The target is a bacterial 4a-hydroxytetrahydrobiopterin dehydratase, a small enzyme of pterin cofactor recycling. The site lies along an exposed helix, where acidic and amide side chains sit among hydrophobic ones, and on the surface beside it. The binder is a nanobody.

Target sequence: MTIPEHWTETDHLLTREFTFANFVEAVEFVNNILPLAERAQHHPDIDIYGYKHVRVKLTTHDAGHTVTEKDTALAAEINHLLR

Starting nanobody: EVQLVESGGGLVQPGGSLTLSCAASGFDIEYRAMAWYRQAPGKKRELVAGIYSFGVGKYMDSVKGRFTISRDNAKNSVYLQMNSLRAEDTAVYYCATSTTGTLGDGFFKNLDLWGQGTLVTVSS

Backbone model:
């Protein structure tokens, strides 16, 4: 499986960081992820920090905490929010 | 099929009010930023107001205090309440959203889904 553009796989986590103009738009981005995660029935860990930064982390817990196709597929969908 | 349909335009006197509606079908607006744009004759299309998925509105300076954008997720609709209308508000008004966002450009630019527009004419 292919790691989507701008994501990094380390230590069994697929991670990407995003930077927005302000807190309002960081929160808006997180809200845009919600329907993607619900449709996939697969949910990332999400951190908003430094008021404008979002870190998204994906792993598959029931596969022994490793990166699977569920993770790379959702990461690709998240990238499409920004194209 | 995904679609936005505007309604509520018409002829109104200066100082009057109108409410524009935008109904979405084929997708849910609940987690999307939505926008109203307008285009006056001979002018470029310009952002009038935007609303984030969590209900906060953003306005161009010339309409602040006169226009209010709102959303009703249960009706899958967005509204623009226009008060104290002026001749310069005459334009075709379009509801729009993005099926994809753009990093760094904000959520109300580079929109790719547009309605057909509704005409607002402010004239005595």
């Amino acid at each position: 499986m292919t790691i989507p553009e701008h994501w990094t796989e380390t230590d069994h986590l697929l991670t990407r960081e995003f930077t927005f103009a302000n807190f309002v738009e960081a929160v808006e981005f997180v809200n845009n992820i919600l329907p993607l995660a619900e449709r996939a029935q697969h949910h990332p860990d999400i951190d908003i920090y430094g008021y404008k930064h979002v870190r998204v982390k994906l792993t598959t817990h029931d596969a022994g905490h490793t990166v699977t196709e569920k993770d790379t597929a959702l990461a690709a969908e998240i990238n499409h929010l920004l194209r | 099929e995904v679609q936005l349909v505007e309604s509520g335009g018409g002829l109104v006197q200066p100082g009057g009010s109108l409410t524009l509606s935008c109904a979405a079908s084929g997708f849910d607006i609940e987690y999307r930023a939505m926008a109203w744009y307008r285009q006056a004759p001979g002018k470029k299309r310009e952002l009038v107001a935007g609303i984030y998925s969590f209900g906060v509105g953003k306005y161009m300076d010339s309409v602040k205090g006169r226009f209010t954008i709102s959303r009703d997720n249960a009706k899958n609709s967005v509204y623009l309440q226009m008060n104290s209308l002026r001749a310069e508000d005459t334009a075709v008004y379009y509801c729009a959203t993005s099926t994809t966002g753009t990093l760094g450009d904000g959520f109300f630019k580079n929109l790719d889904l547009w309605g057909q527009g509704t005409l607002v004419t402010v004239s005595s």

Residues are numbered sequentially along each chain, without an antibody numbering scheme. All structures and outcomes described here are computed predictions, and none has been measured.

At the start, the nanobody's Y31 in CDR1 rests on target L34 and P35, and the backbone of its A33 hydrogen-bonds to target E28. Y52, S53 and F54 in CDR2 and F107 in CDR3 cover the target helix between V24 and N31. Each mutant is compared with the baseline, the best design so far.

The first mutant carries T100→G in CDR3, where the threonine only grazes target H80. Predicted affinity is about the same, and the baseline stands. The glycine lies loosely beside target H80 and L81, so neither residue seems to contribute much in this setting.

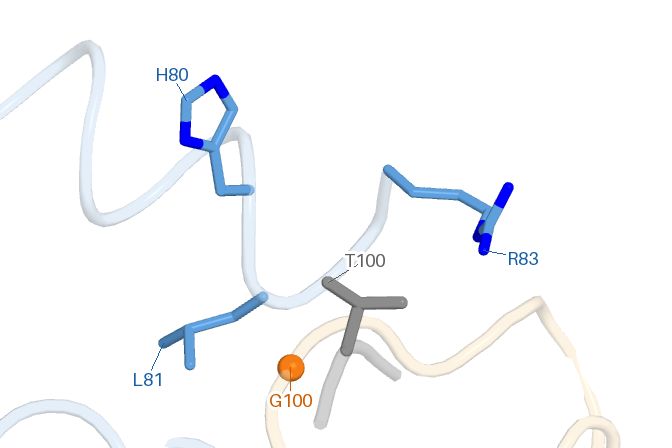
T100→G near target H80, L81 and R83, with the old side chain in gray, the new in orange and target residues in blue. Dashes in these pictures mark polar contacts in a single prediction; a bond that most other predictions lack is treated as absent in the text.

G106→N replaces a CDR3 glycine that brushes target E25. The modelled interaction gets weaker. No reliable pose emerges to explain why, though the loop may need glycine's small size or backbone freedom here.

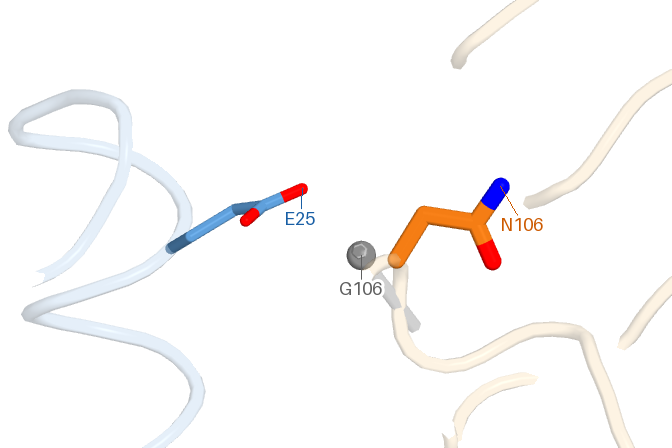
G106→N beside target E25.

G101→L alters another CDR3 glycine, in light contact with the target's C-terminal residues, H80 to R83. Predicted affinity rises sharply, and this mutant becomes the baseline. The leucine settles against target F29 and N32, while its backbone hydrogen-bonds to the backbones of L81 and R83. Nanobody S98 gains a hydrogen bond to R83 and T100 now lies against L81 and L82, although S53 loses its bond to target N31 and F107 its contact with F29. The leucine probably anchors the loop where it can pair with the end of the target chain.

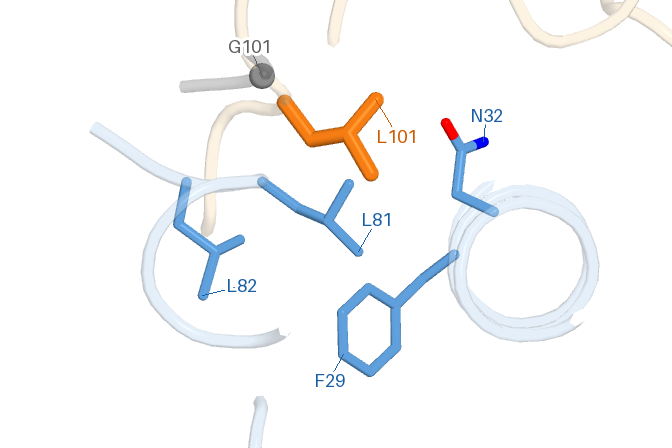
G101→L among target F29, N32, L81 and L82.

T100→G is now made on the new baseline, where the threonine rests against target L81 and L82. The mutant comes out ahead in the prediction, and the substitution is kept. Glycine only skims L81, L82 and R83, while nanobody Y31 gains contact with target N31. Glycine may ease the backbone turn next to L101, which would explain why the same substitution made no difference earlier.

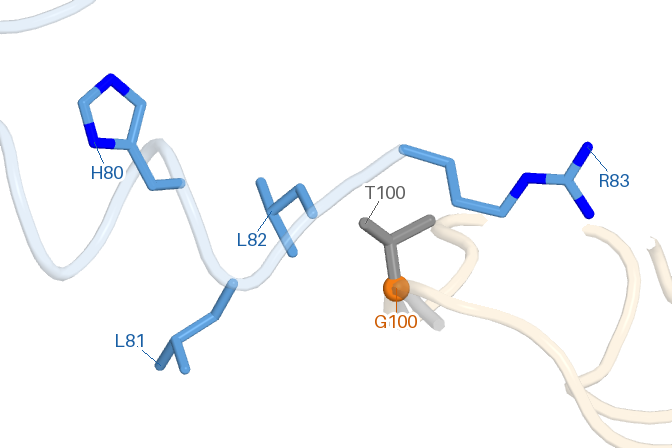
T100→G beside target H80, L81, L82 and R83.

In CDR2, Y52→K replaces a tyrosine that lies across target V24, E25 and E28 and hydrogen-bonds to E25. Predicted affinity falls steeply, and the nanobody can no longer be placed with confidence. A positive charge might seem suited to two glutamates, but it apparently cannot stand in for the broad ring and its hydroxyl.

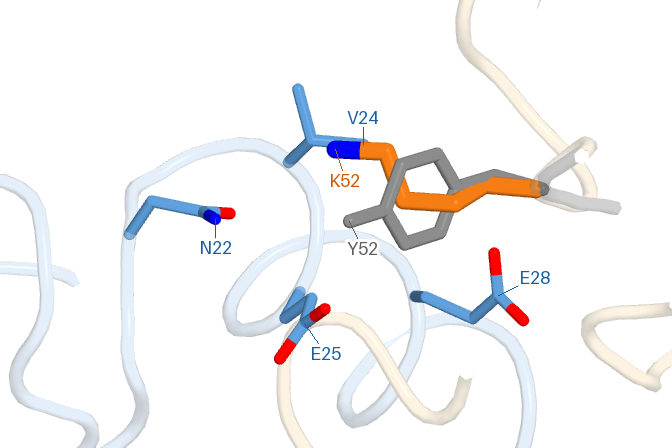
Y52→K laid onto the earlier design's pose, with target N22, V24, E25 and E28.

T102→Y enlarges a CDR3 residue that has only glancing contact with target F20 and R83. This mutant comes out behind in the prediction. The tyrosine does lean on R83, but nanobody N110 loses a backbone hydrogen bond to that residue, suggesting that the ring disturbs the arrangement around it.

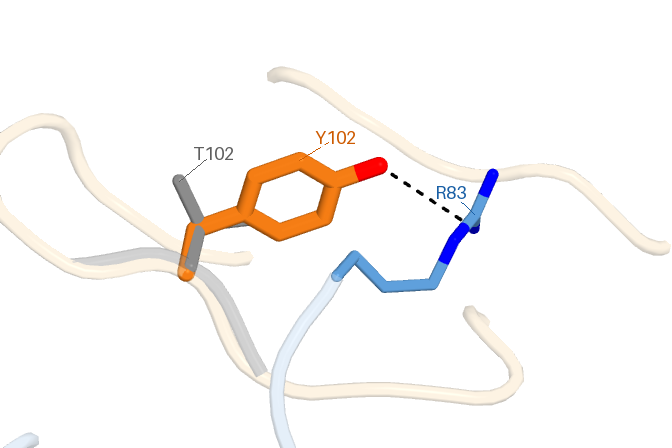
T102→Y next to target R83.

L103→Y changes the CDR3 leucine seated on a hydrophobic patch formed by target F18, F20 and L82. The modelled interaction weakens. Tyrosine keeps those partners and also reaches target T19, hydrogen-bonding to its backbone. However, nanobody G104 loses its own backbone bond to T19, and Y31 loses contact with target N31. The larger residue seems to gain its new bond by displacing an existing one.

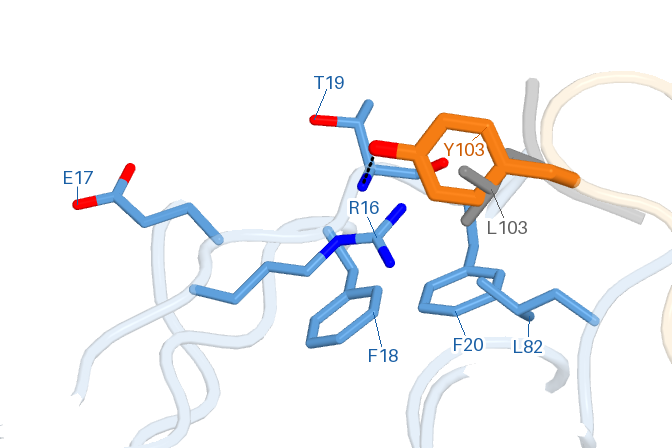
L103→Y with target R16 to F20 and L82.

T102→I exchanges the threonine at the fringe of target F20 and R83 for a nonpolar residue with similar branching. Predicted affinity rises, and I102 joins the baseline. The isoleucine lies against R83, while nanobody Y31 gives up its contact with target N31. Since tyrosine also reaches R83, contact alone is no explanation; a compact side chain probably fits against the arginine without unsettling its other partners.

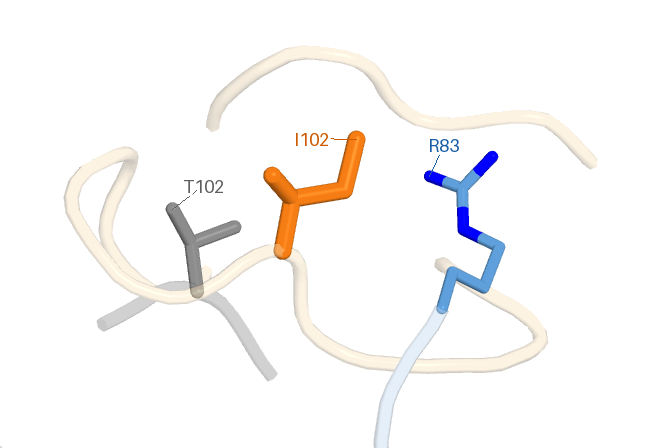
T102→I next to target R83.

In CDR1, Y31→F removes the hydroxyl from a ring that rests on target L34 and P35, at a position with a backbone hydrogen bond to N32. The mutant falls behind in the prediction. Phenylalanine retains the bond and the P35 contact but loses L34, so the hydroxyl may matter for the reach it adds.

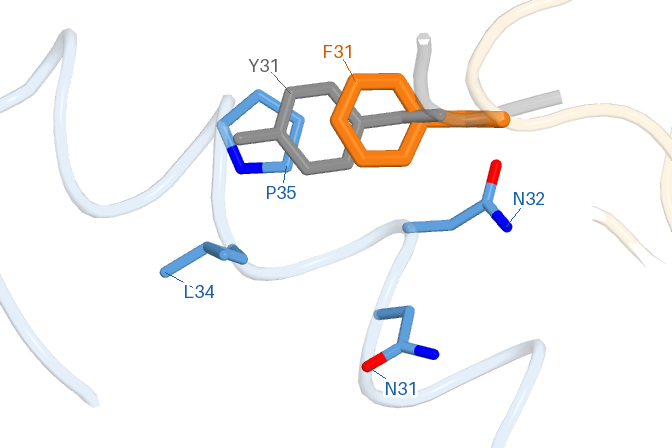
Y31→F near target N31, N32, L34 and P35.

L101→G restores the starting glycine. In the current baseline, the leucine lies against target L82 and pairs with the backbones of L81 and R83. The modelled interaction gets much weaker. Glycine scarcely reaches L81, and nanobody I102 takes over the L81 bond and the L82 contact while leaving R83. L103 moves from target F18 to R83, and S98 loses its bond to R83. The loop appears to slip by one residue without the leucine to hold it in register.

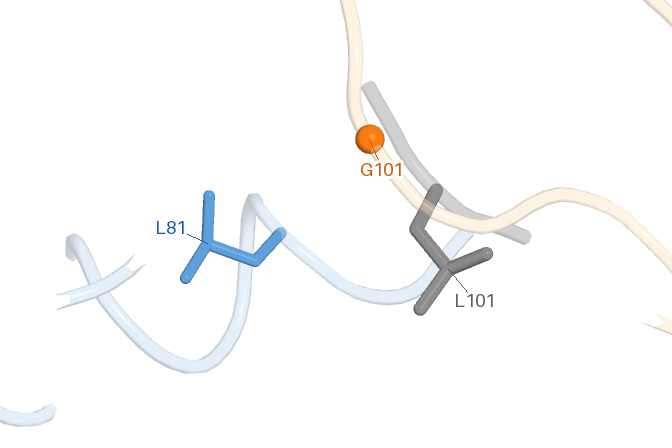
L101→G near target L81, with the old binder laid onto the new pose.

G100→S adds a small polar side chain to a residue that has a backbone hydrogen bond with target R83. Predicted affinity falls. Yet serine keeps that bond, adds another to R83 and fits against L82 and R83, so the contacts do not explain the result. As threonine also trails glycine once L101 is present, backbone freedom may count for more here than contact.

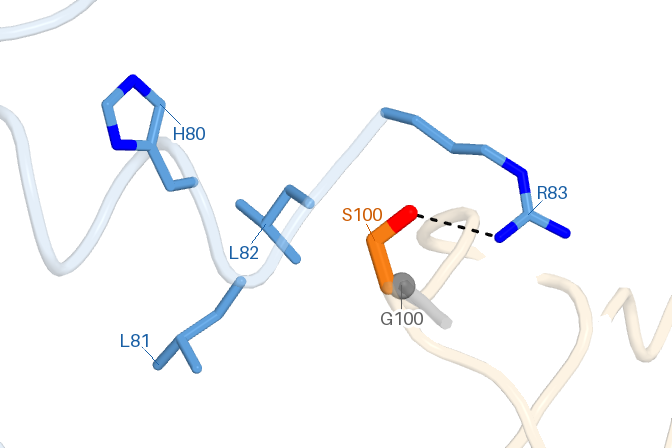
G100→S beside target H80, L81, L82 and R83.

S53→H changes a CDR2 serine that, in this baseline, hydrogen-bonds to target E28 and N31 and also has a backbone bond with E28. The mutant comes out far behind in the prediction. It has no dependable pose, and the imidazole ring is plausibly too bulky to sit so close to the helix.

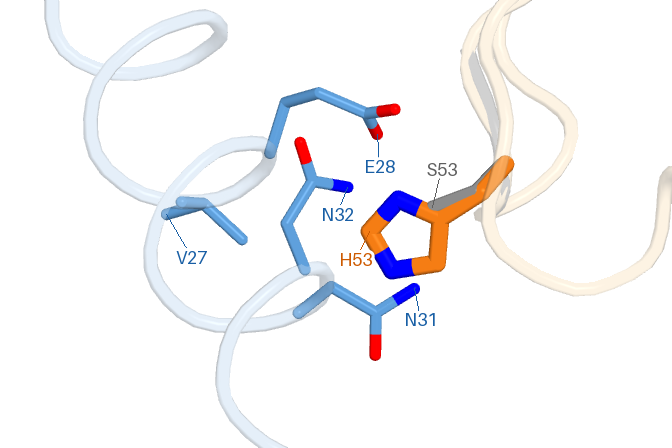
S53→H laid onto the earlier design's pose, with target V27, E28, N31 and N32.

S53→L puts a hydrophobic side chain in place of the same partner of target E28 and N31. Predicted affinity drops sharply, and the binding geometry becomes uncertain. Leucine adds bulk and has no side-chain group for hydrogen bonding, and either could be responsible.

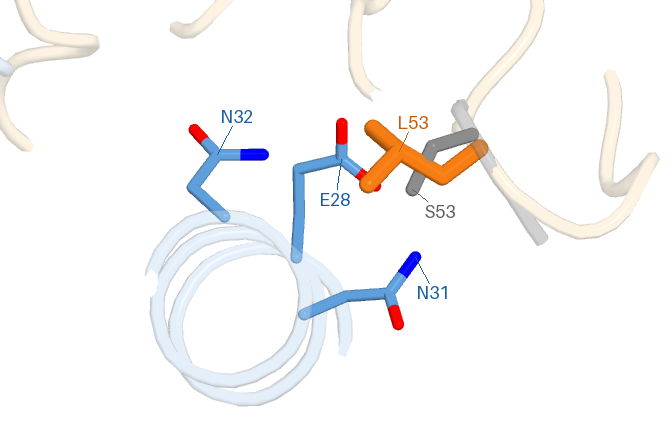
S53→L laid onto the earlier design's pose, with target E28, N31 and N32.

In CDR3, T99→N replaces a threonine that just reaches target R83. The modelled interaction is essentially unchanged, and the baseline keeps T99. Asparagine makes no consistent contact with the target, as might be expected at the margin of an interface.

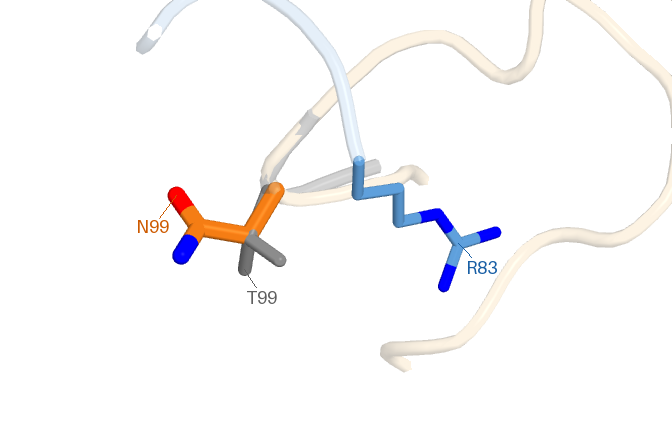
T99→N near target R83.

S53→N offers target E28 and N31 an amide in place of the serine hydroxyl. The modelled interaction becomes far weaker, with no well-defined pose. Asparagine can both donate and accept hydrogen bonds, so polarity alone seems insufficient, and the short reach of serine probably matters too.

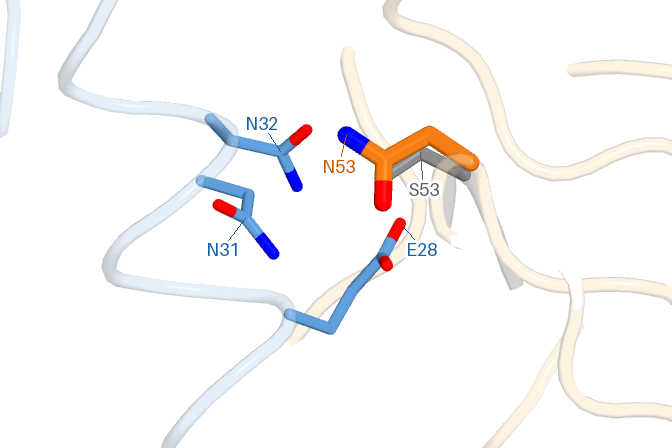
S53→N with target E28, N31 and N32.

L103→V shortens the CDR3 side chain that spans target F18, F20 and L82. A large fall in predicted affinity follows. Valine retains only L82 and is apparently too short to reach the two aromatic rings. Taken with the tyrosine mutant, this suggests a patch closely matched to the size of leucine.

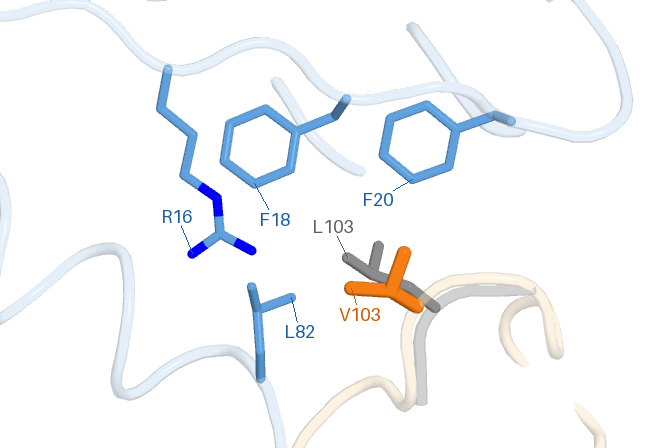
L103→V with target R16, F18, F20 and L82.

D112→L replaces the CDR3 aspartate that lies against target R83 and forms a salt bridge with it. The prediction puts this mutant far behind. Leucine finds no lasting contact with the target, and the loss of the charge pair is the likely cause.

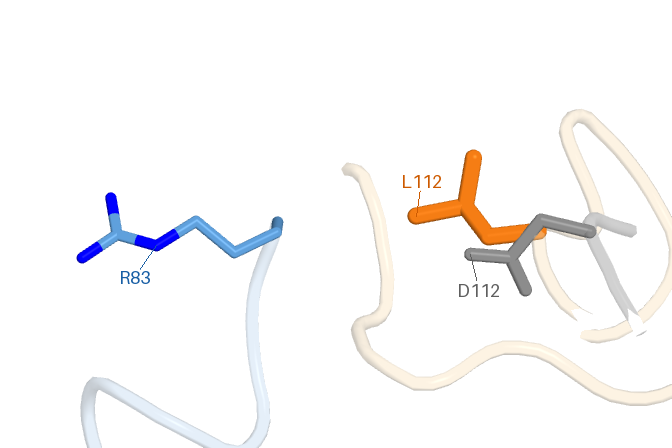
D112→L near target R83.

S53→R introduces a long, positively charged side chain where serine bonds to target E28 and N31. Predicted affinity falls greatly, and no trustworthy pose is found. Any attraction to E28 seems unable to compensate for crowding, an interpretation that fits all the larger residues tried here.

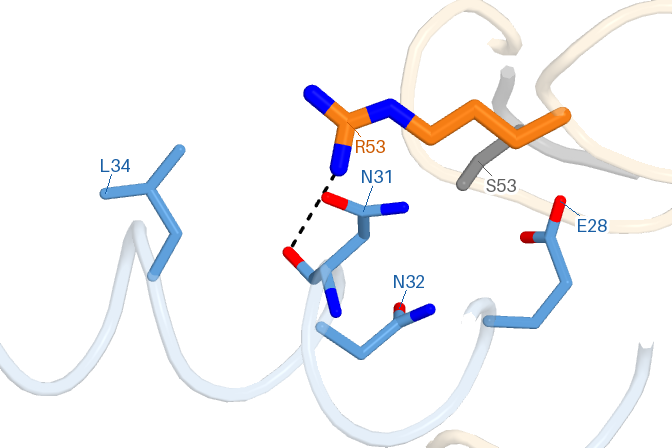
S53→R with target E28, N31, N32 and L34.

The best design of the series combines T100→G, G101→L and T102→I. It comes out far ahead of the start in the prediction, and its interface is modelled with moderate confidence.

Final nanobody: EVQLVESGGGLVQPGGSLTLSCAASGFDIEYRAMAWYRQAPGKKRELVAGIYSFGVGKYMDSVKGRFTISRDNAKNSVYLQMNSLRAEDTAVYYCATSTGLILGDGFFKNLDLWGQGTLVTVSS

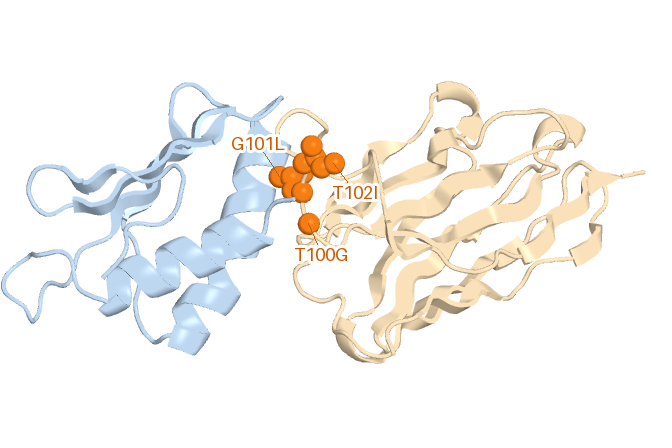
The whole final complex, with the target in pale blue, the nanobody in pale orange and the side chains that differ from the start as orange spheres.

The predictions favor a binder that engages the target's helix, its neighboring hydrophobic patch and its C-terminus together. On the helix, they favor tyrosine at nanobody position 31 to reach target L34 and P35, tyrosine at 52 to cover V24, E25 and E28, and a small serine at 53 to bond with E28 and N31. Nanobody F54 and F107 add aromatic contact, though neither is varied. On the patch of target F18, F20 and L82, leucine at 103 fits best of the residues tried.

At the C-terminus, the preferred loop has a flexible glycine at 100, a leucine at 101 that supports backbone pairing with target L81 and R83, and a compact hydrophobic isoleucine at 102, while an acidic residue at 112 pairs with R83. The changes to avoid, by the same predictions, are enlarging S53, giving G100 or G106 a side chain, trimming Y31 or L101, resizing L103, placing a tyrosine at 102, trading the ring of Y52 for a charge, and removing the charge of D112. Added contacts appear to help only when the loop can make them in a shape that suits the rest of the interface.